# Side-chain changes in a minibinder against a MoaD/ThiS family protein

The target is a MoaD/ThiS family protein from Chloroflexota, and the sequence used may represent one domain of it.

Target sequence: MPSFRIPTPLRPYTGSKAEIAVAGDTVGAALQDLTRQYPDLHKHLYAESGELRSFVNIFLDQENVRFLQGTATAVKESDQLRIVPSMAGGQEIFPRIHANHAKIKIELAEIREIGG

The site combines a strand surface, its neighboring loops and a helix near the target's C-terminus. The binder is a 68-residue minibinder with four helices.

Starting binder sequence: SRRIRRIFEVLKRAYDPEMVDMFMRMVLRAVERGDEREVRRLFERRRFIYNPEILDMMREIVLQEMRS

The two are predicted to dock like this:
Amino acid sequence: MPSFRIPTPLRPYTGSKAEIAVAGDTVGAALQDLTRQYPDLHKHLYAESGELRSFVNIFLDQENVRFLQGTATAVKESDQLRIVPSMAGGQEIFPRIHANHAKIKIELAEIREIGG
Amino acid sequence: SRRIRRIFEVLKRAYDPEMVDMFMRMVLRAVERGDEREVRRLFERRRFIYNPEILDMMREIVLQEMRS
Repeated sequence: MPSFRIPTPLRPYTGSKAEIAVAGDTVGAALQDLTRQYPDLHKHLYAESGELRSFVNIFLDQENVRFLQGTATAVKESDQLRIVPSMAGGQEIFPRIHANHAKIKIELAEIREIGG
Repeated sequence: SRRIRRIFEVLKRAYDPEMVDMFMRMVLRAVERGDEREVRRLFERRRFIYNPEILDMMREIVLQEMRS
């Protein structure tokens, strides 16, 4: 069965499991099976419209499915899918991702200057 | 490669460590091959995931390391 790797902020909604086996032969079907197994995930992945939230990215192995066929992208039994939150959609679901950007930029500037 | 590993460790302070490690391994592989085009592609395709200003700073450091 293919699997979903769950990002740390969402693991409270999957019983602390990092990886969930799912059914489905497309990314969309696999997402539907994931949220059927763990209904508390649904509001974090889908808007009230029923569409996937724009700041939720799905990776098939090493590639964002937006560069493939989106939710119609085919999924094989050996595939690993990942849910990856985006900064571009705002901070509504994953506010913790936002908190350290100023500190990160300062540290990167210091590392850049050392190499000089 | 130690500067490259260090900037990815900094990125883990705000982002999922497993995702960042996958990104780092792909970047390190591209660096070993001297493949600047692949480095740019890897950073460009992740601007919806990571803060773009942070990515731009990291890319600059990686490209500088490749040329030194």

All structures and effects on binding described here are computed rather than measured. Each trial applies one or more changes to the current lead, the best binder design up to that point.

## The target helix and the charged rim

Trial 1 tests V10L/E18R. Binder Val10 rests against target Ile104, Glu107 and Leu108, while binder Glu18 forms salt bridges with target Arg5 and Arg82. Relative to the current lead, the pair weakens the predicted association. The variant cannot be placed reliably. Arginine may be repelled by the target arginines, but its effect is not separated from that of the leucine.

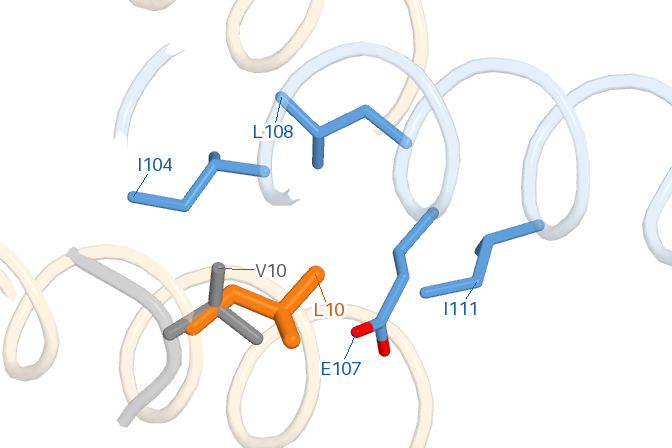
V10L beside target Ile104, Glu107, Leu108 and Ile111, with the old side chain gray, the new one orange and target residues blue. Here and below, any dashes link polar atoms that lie close in one sampled model; the description keeps to bonds found in a majority of the models.

Trial 2 combines A14L/E18D. Binder Ala14 grazes target Ile97, Asn100, His101 and Ile104, and binder Glu18 pairs with the target arginines. Predicted affinity is compromised, and no dependable binding geometry emerges. Leucine could crowd the target helix, or the shorter aspartate could fall short of its partners.

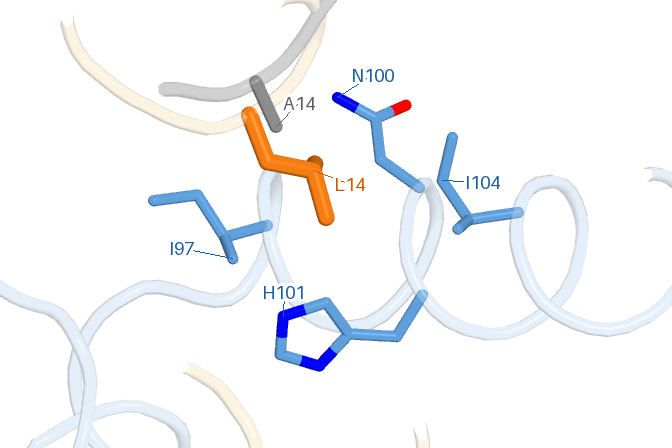
A14L beside target Ile97, Asn100, His101 and Ile104.

In trial 3, E53K reverses the charge of a binder residue that lies against target Lys105 and forms a salt bridge with it. The variant is predicted to bind about as well as the current lead, which is retained. The new lysine hardly meets target Lys105, suggesting that this salt bridge contributes little.

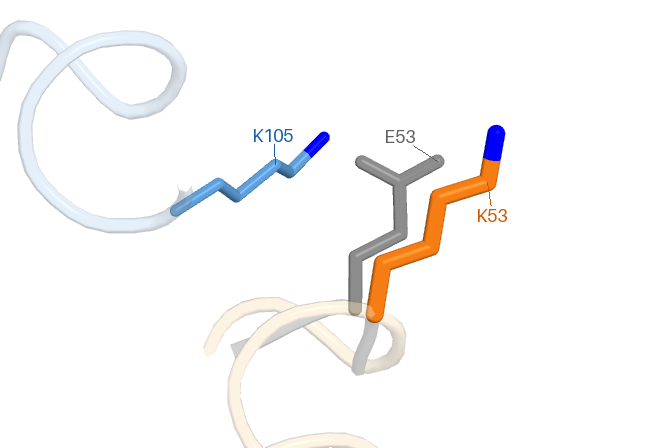
E53K beside target Lys105.

Trial 4 introduces R45M/F48Y. Binder Arg45 pairs with target Glu63 and leans on target Phe67, while binder Phe48 contacts target Arg66. The changes weaken the modelled association and leave the binding mode uncertain. Either the lost charge or the added hydroxyl could be responsible.

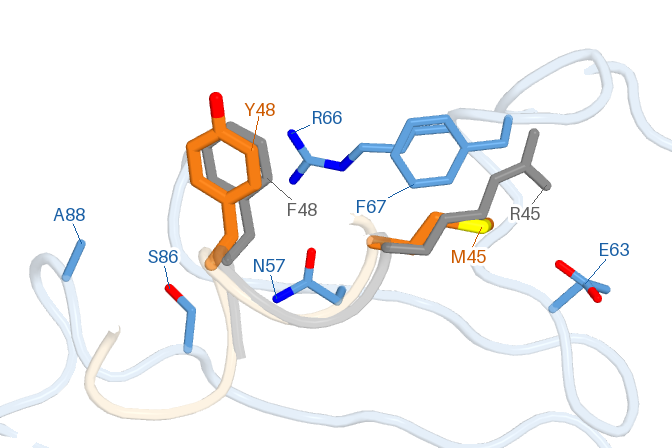
R45M/F48Y with target Asn57, Glu63, Arg66, Phe67, Ser86 and Ala88.

Trial 5, M22K/R45K, replaces binder Met22, which lies against target Gln62, and again alters binder Arg45. Computed affinity is compromised. With no reliable complex, contacts cannot explain the result, although keeping a positive charge at binder position 45 is not enough to protect this pair.

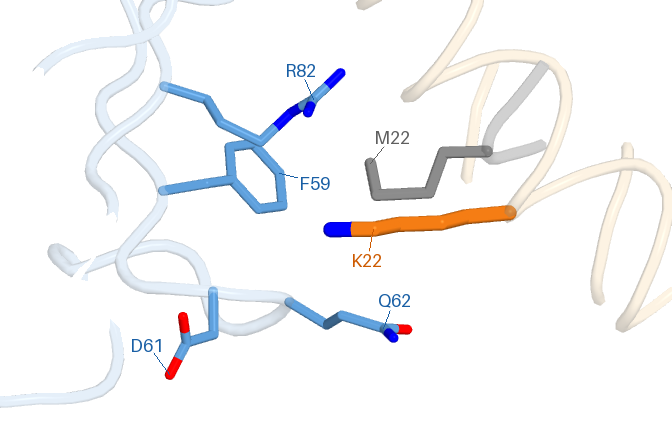
M22K beside target Phe59, Asp61, Gln62 and Arg82.

## The strand surface and the binder's first helix

Trial 6 tests R46W, where binder Arg46 only brushes target Phe59 and Gln62. The variant is predicted to be a far better binder and becomes the current lead. Binder Trp46 now packs against target Phe59. The broad indole ring probably buries an aromatic surface that the flexible, charged arginine covers poorly.

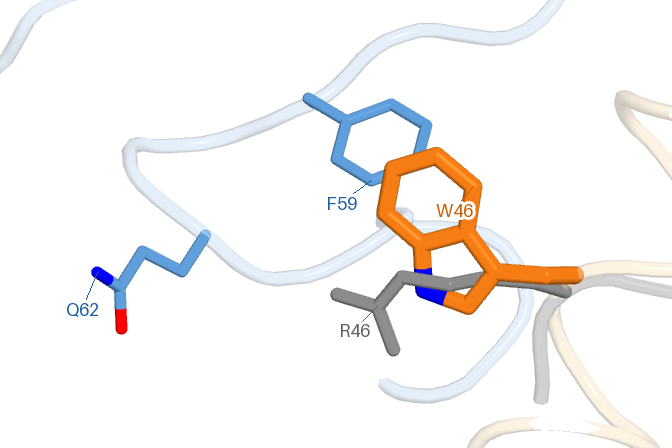
R46W beside target Phe59 and Gln62.

Trial 7 applies M19V/R41E. Binder Met19 contacts target Phe59 and Val84, and binder Arg41 forms a salt bridge with target Glu63. The pair strengthens the predicted association, and both changes are carried forward. Binder Val19 keeps the contact with target Val84, binder Glu41 has no persistent target partner, and binder Tyr15 gains packing against target Ile104. The compact valine may fit better near the tryptophan, but neither change is tested alone.

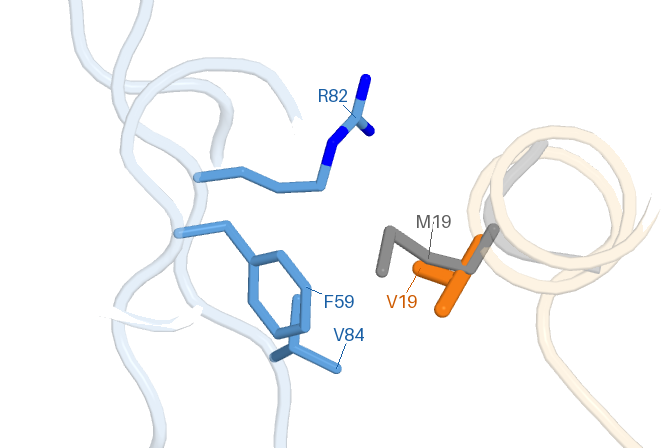
M19V beside target Phe59, Arg82 and Val84.

Trial 8 examines V10A/W46Y. Binder Val10 now touches target Ile104 and Glu107, and binder Trp46 covers target Phe59. Expected affinity is compromised. Alanine retains only target Glu107, while tyrosine still meets target Phe59. A backbone hydrogen bond between binder Ile49 and target Ala88 also disappears. Both side chains shrink, so reduced nonpolar burial at either is a plausible cause.

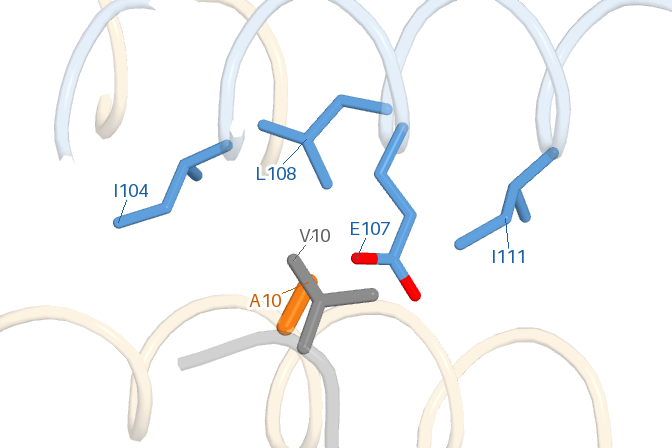
V10A beside target Ile104, Glu107, Leu108 and Ile111.

Trial 9 combines R6P/M26L. Binder Arg6 lies against target Ile111, and binder Met26 against target Gln62. The variant is modelled as a better binder and becomes the current lead. Leucine preserves the contact with target Gln62. Proline only skims target Ile111, against which binder Arg3 now settles. Proline may adjust the start of the first helix, though the gain could equally come from leucine.

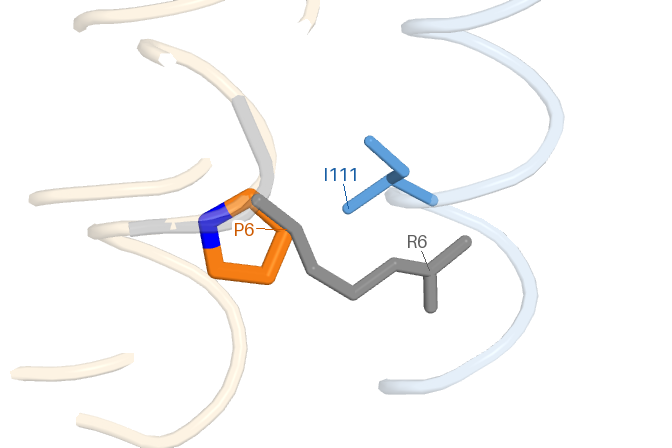
R6P beside target Ile111.

## The binder loops and the target helix

Trial 10 tests W46L/N51F. Binder Trp46 covers target Phe59, while binder Asn51 hydrogen-bonds to the backbone of target Ala88 and packs against that residue and target His101. The pair greatly weakens the predicted association. Leucine makes no lasting target contact. Phenylalanine reaches target Met87, Ile97, His98 and His101, but the hydrogen bonds to target Ala88 vanish, as does that between binder Tyr15 and target His101. The added packing apparently cannot offset the loss of the indole and these polar links.

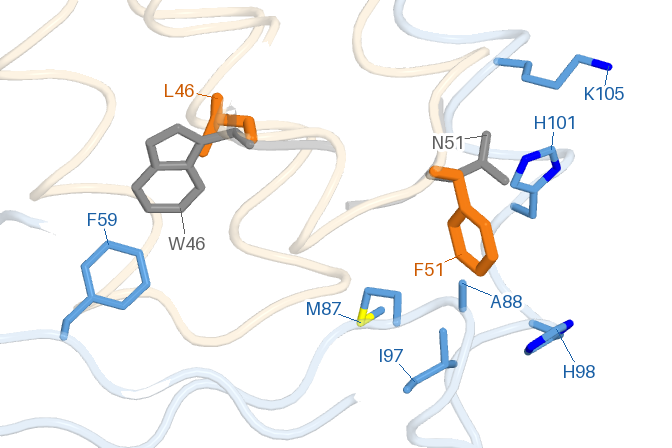
W46L/N51F with target Phe59, Met87, Ala88, Ile97, His98 and His101.

Trial 11 introduces R13I/I54Y. Binder Arg13 forms a salt bridge with target Glu107, and binder Ile54 sits against target His101, Ile104 and Lys105. Predicted affinity is severely compromised. The new isoleucine touches target Asn100, Lys103 and Ile104, and tyrosine adds target Leu108 to its position's contacts. However, the salt bridge is gone, and binder Tyr15 loses its interactions with target Met87, His101 and Ile104. The bulkier residue at binder position 54 may displace Tyr15.

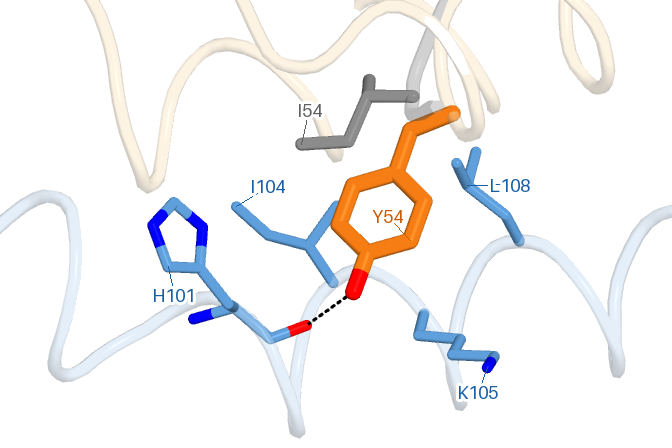
I54Y beside target His101, Ile104, Lys105 and Leu108.

Trial 12 applies I7T/N51E. Binder Ile7 contacts target Leu108 and Ile111, and binder Asn51 spans target Ala88 and His101. The variant is expected to bind worse than the current lead. Threonine keeps only target Leu108, glutamate keeps only target His101, and binder Ile49 loses its backbone bond to target Ala88. Reduced hydrophobic cover may matter, as may the inability of a carboxylate to donate a hydrogen bond.

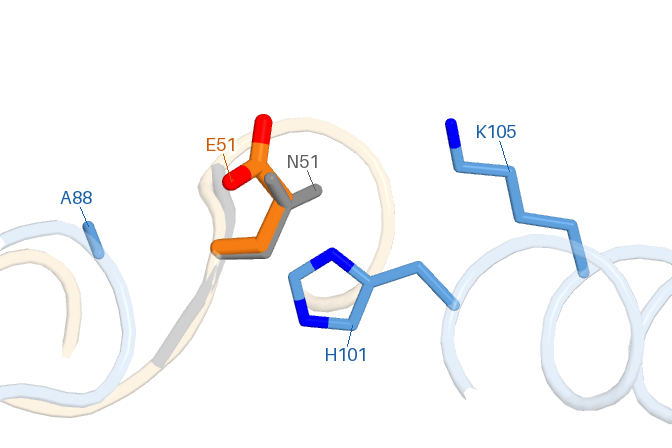
N51E beside target Ala88, His101 and Lys105.

Trial 13 makes the single change Y15Q. Binder Tyr15 nestles against target Met87 and Ile104 and hydrogen-bonds to target His101. The change weakens the computed association. Glutamine retains only target Met87, and binder Asn51 loses its bond to target Ala88. Tyrosine seems to bridge the target's loop and helix, with a ring for packing and a hydroxyl for hydrogen bonding.

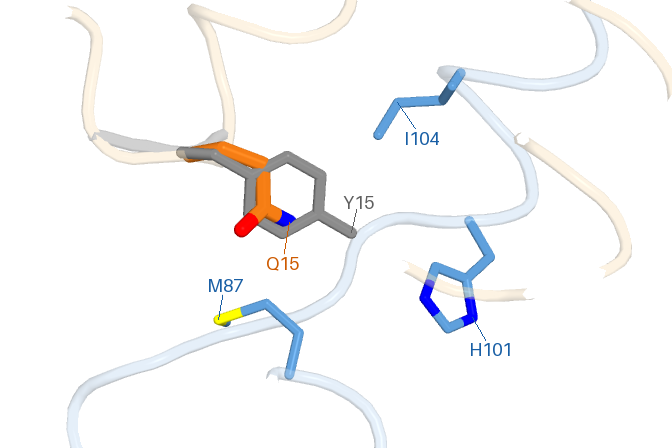
Y15Q beside target Met87, His101 and Ile104.

## The strand surface and the periphery

Trial 14, P6R/W46R, restores two starting residues. Binder Pro6 lightly touches target Ile111, and binder Trp46 rests on target Phe59. Modelled affinity is severely compromised. Binder Arg6 regains packing against target Ile111, while binder Arg46 hydrogen-bonds to the backbone of target Gln62 instead of covering Phe59. Given trial 6, removal of the indole is probably the main cost.

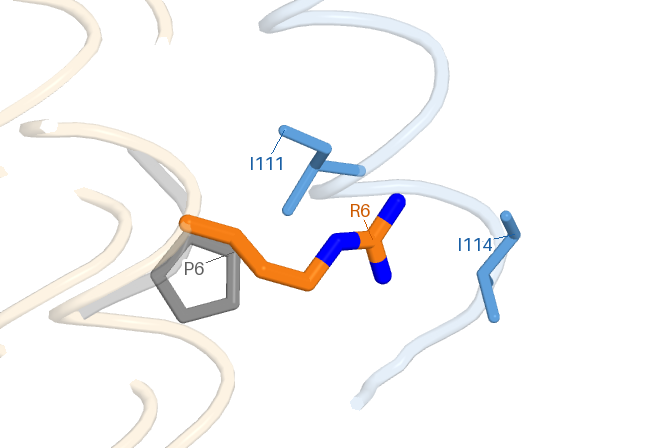
P6R beside target Ile111 and Ile114.

Trial 15 tests F48N/I49V. Binder Phe48 contacts target Arg66 and Phe67 and has a backbone hydrogen bond to target Ser86. Binder Ile49 packs against target Asn57, Phe59 and Val84 and pairs its backbone with target Met87 and Ala88. The variant is predicted to be a worse binder. Asparagine makes only a backbone hydrogen bond to target Asn57, and valine keeps only target Phe59. The larger side chains probably help seat the binder backbone against the target loop.

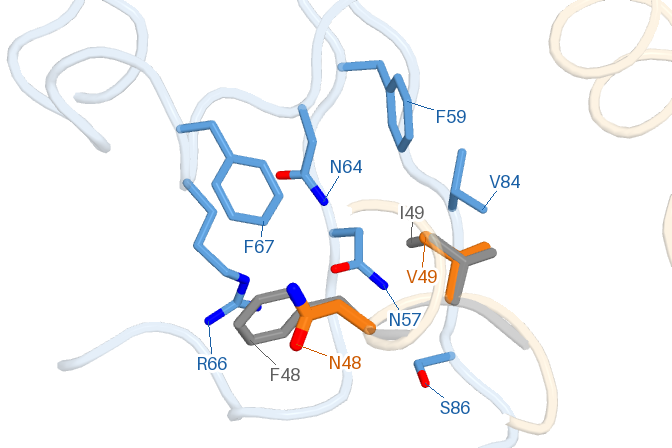
F48N/I49V with target Asn57, Phe59, Arg66, Phe67, Val84 and Ser86.

Trial 16 combines R2S/W46R. Binder Arg2 grazes target Ile114, and binder Trp46 covers target Phe59. The pair greatly weakens the predicted association. Serine has no stable target contact, and binder Arg46 again bonds to the backbone of target Gln62. Binder Arg13 gains contacts, but binder Ile49 and Asn51 lose their hydrogen bonds to target Ala88. As in trial 14, the missing tryptophan is the likeliest cause.

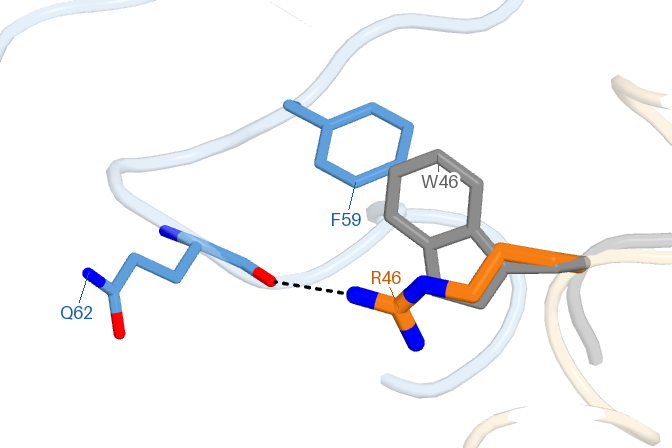
W46R beside target Phe59 and Gln62.

Trial 17, E18N/E53Q, neutralizes binder Glu18, which pairs with target Arg5 and Arg82, and binder Glu53, which pairs with target Lys105. Computed affinity is compromised. Both amides make only marginal contact with those partners. Because E53K alone has little effect, the loss more likely arises at binder position 18.

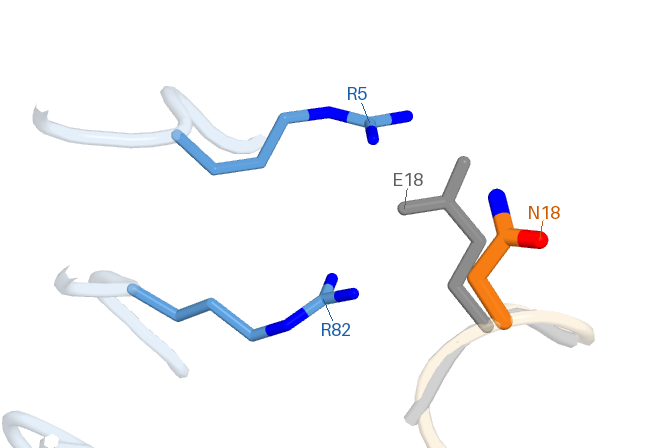
E18N beside target Arg5 and Arg82.

## The interface as a whole

The best design is the lead from trial 9. It carries R6P/M19V/M26L/R41E/W46 in place of the starting residues at those five positions, has a confidently modelled interface, and is predicted to bind far better than the starting design.

Final binder sequence: SRRIRPIFEVLKRAYDPEVVDMFMRLVLRAVERGDEREVRELFERWRFIYNPEILDMMREIVLQEMRS

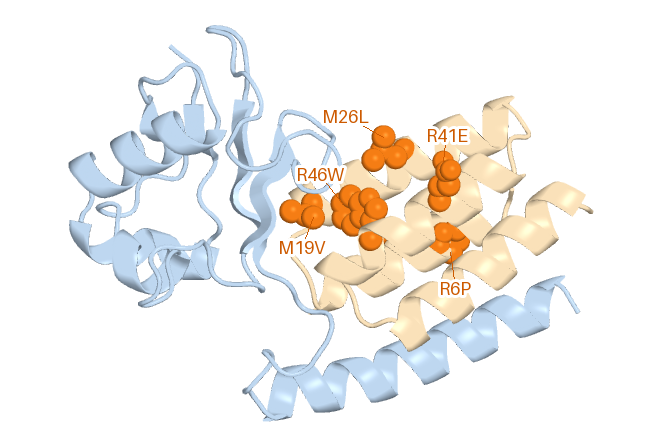
The final complex, with the target pale blue, the binder pale orange and side chains that differ from the start as orange spheres.

The predictions most clearly favor tryptophan at binder position 46, over target Phe59, and tyrosine at binder position 15, among target Met87, His101 and Ile104. Each is supported by a single change. Paired changes suggest keeping large hydrophobic side chains at binder positions 48 and 49, and asparagine at 51, to sustain hydrogen bonding with the target loop from Ser86 to Ala88. Along the target helix, they favor moderately sized aliphatic residues such as binder Ile7, Val10 and Ile54.

Among charges, the predictions favor binder Glu18 opposite target Arg5 and Arg82, with less direct support for binder Arg13 and Arg45. The salt bridges from binder positions 41 and 53 appear dispensable. The predictions disfavor replacing the tryptophan, shortening or removing the acid at binder position 18, and adding bulk that gains contacts at the expense of binder Tyr15 or the hydrogen bonds to target Ala88.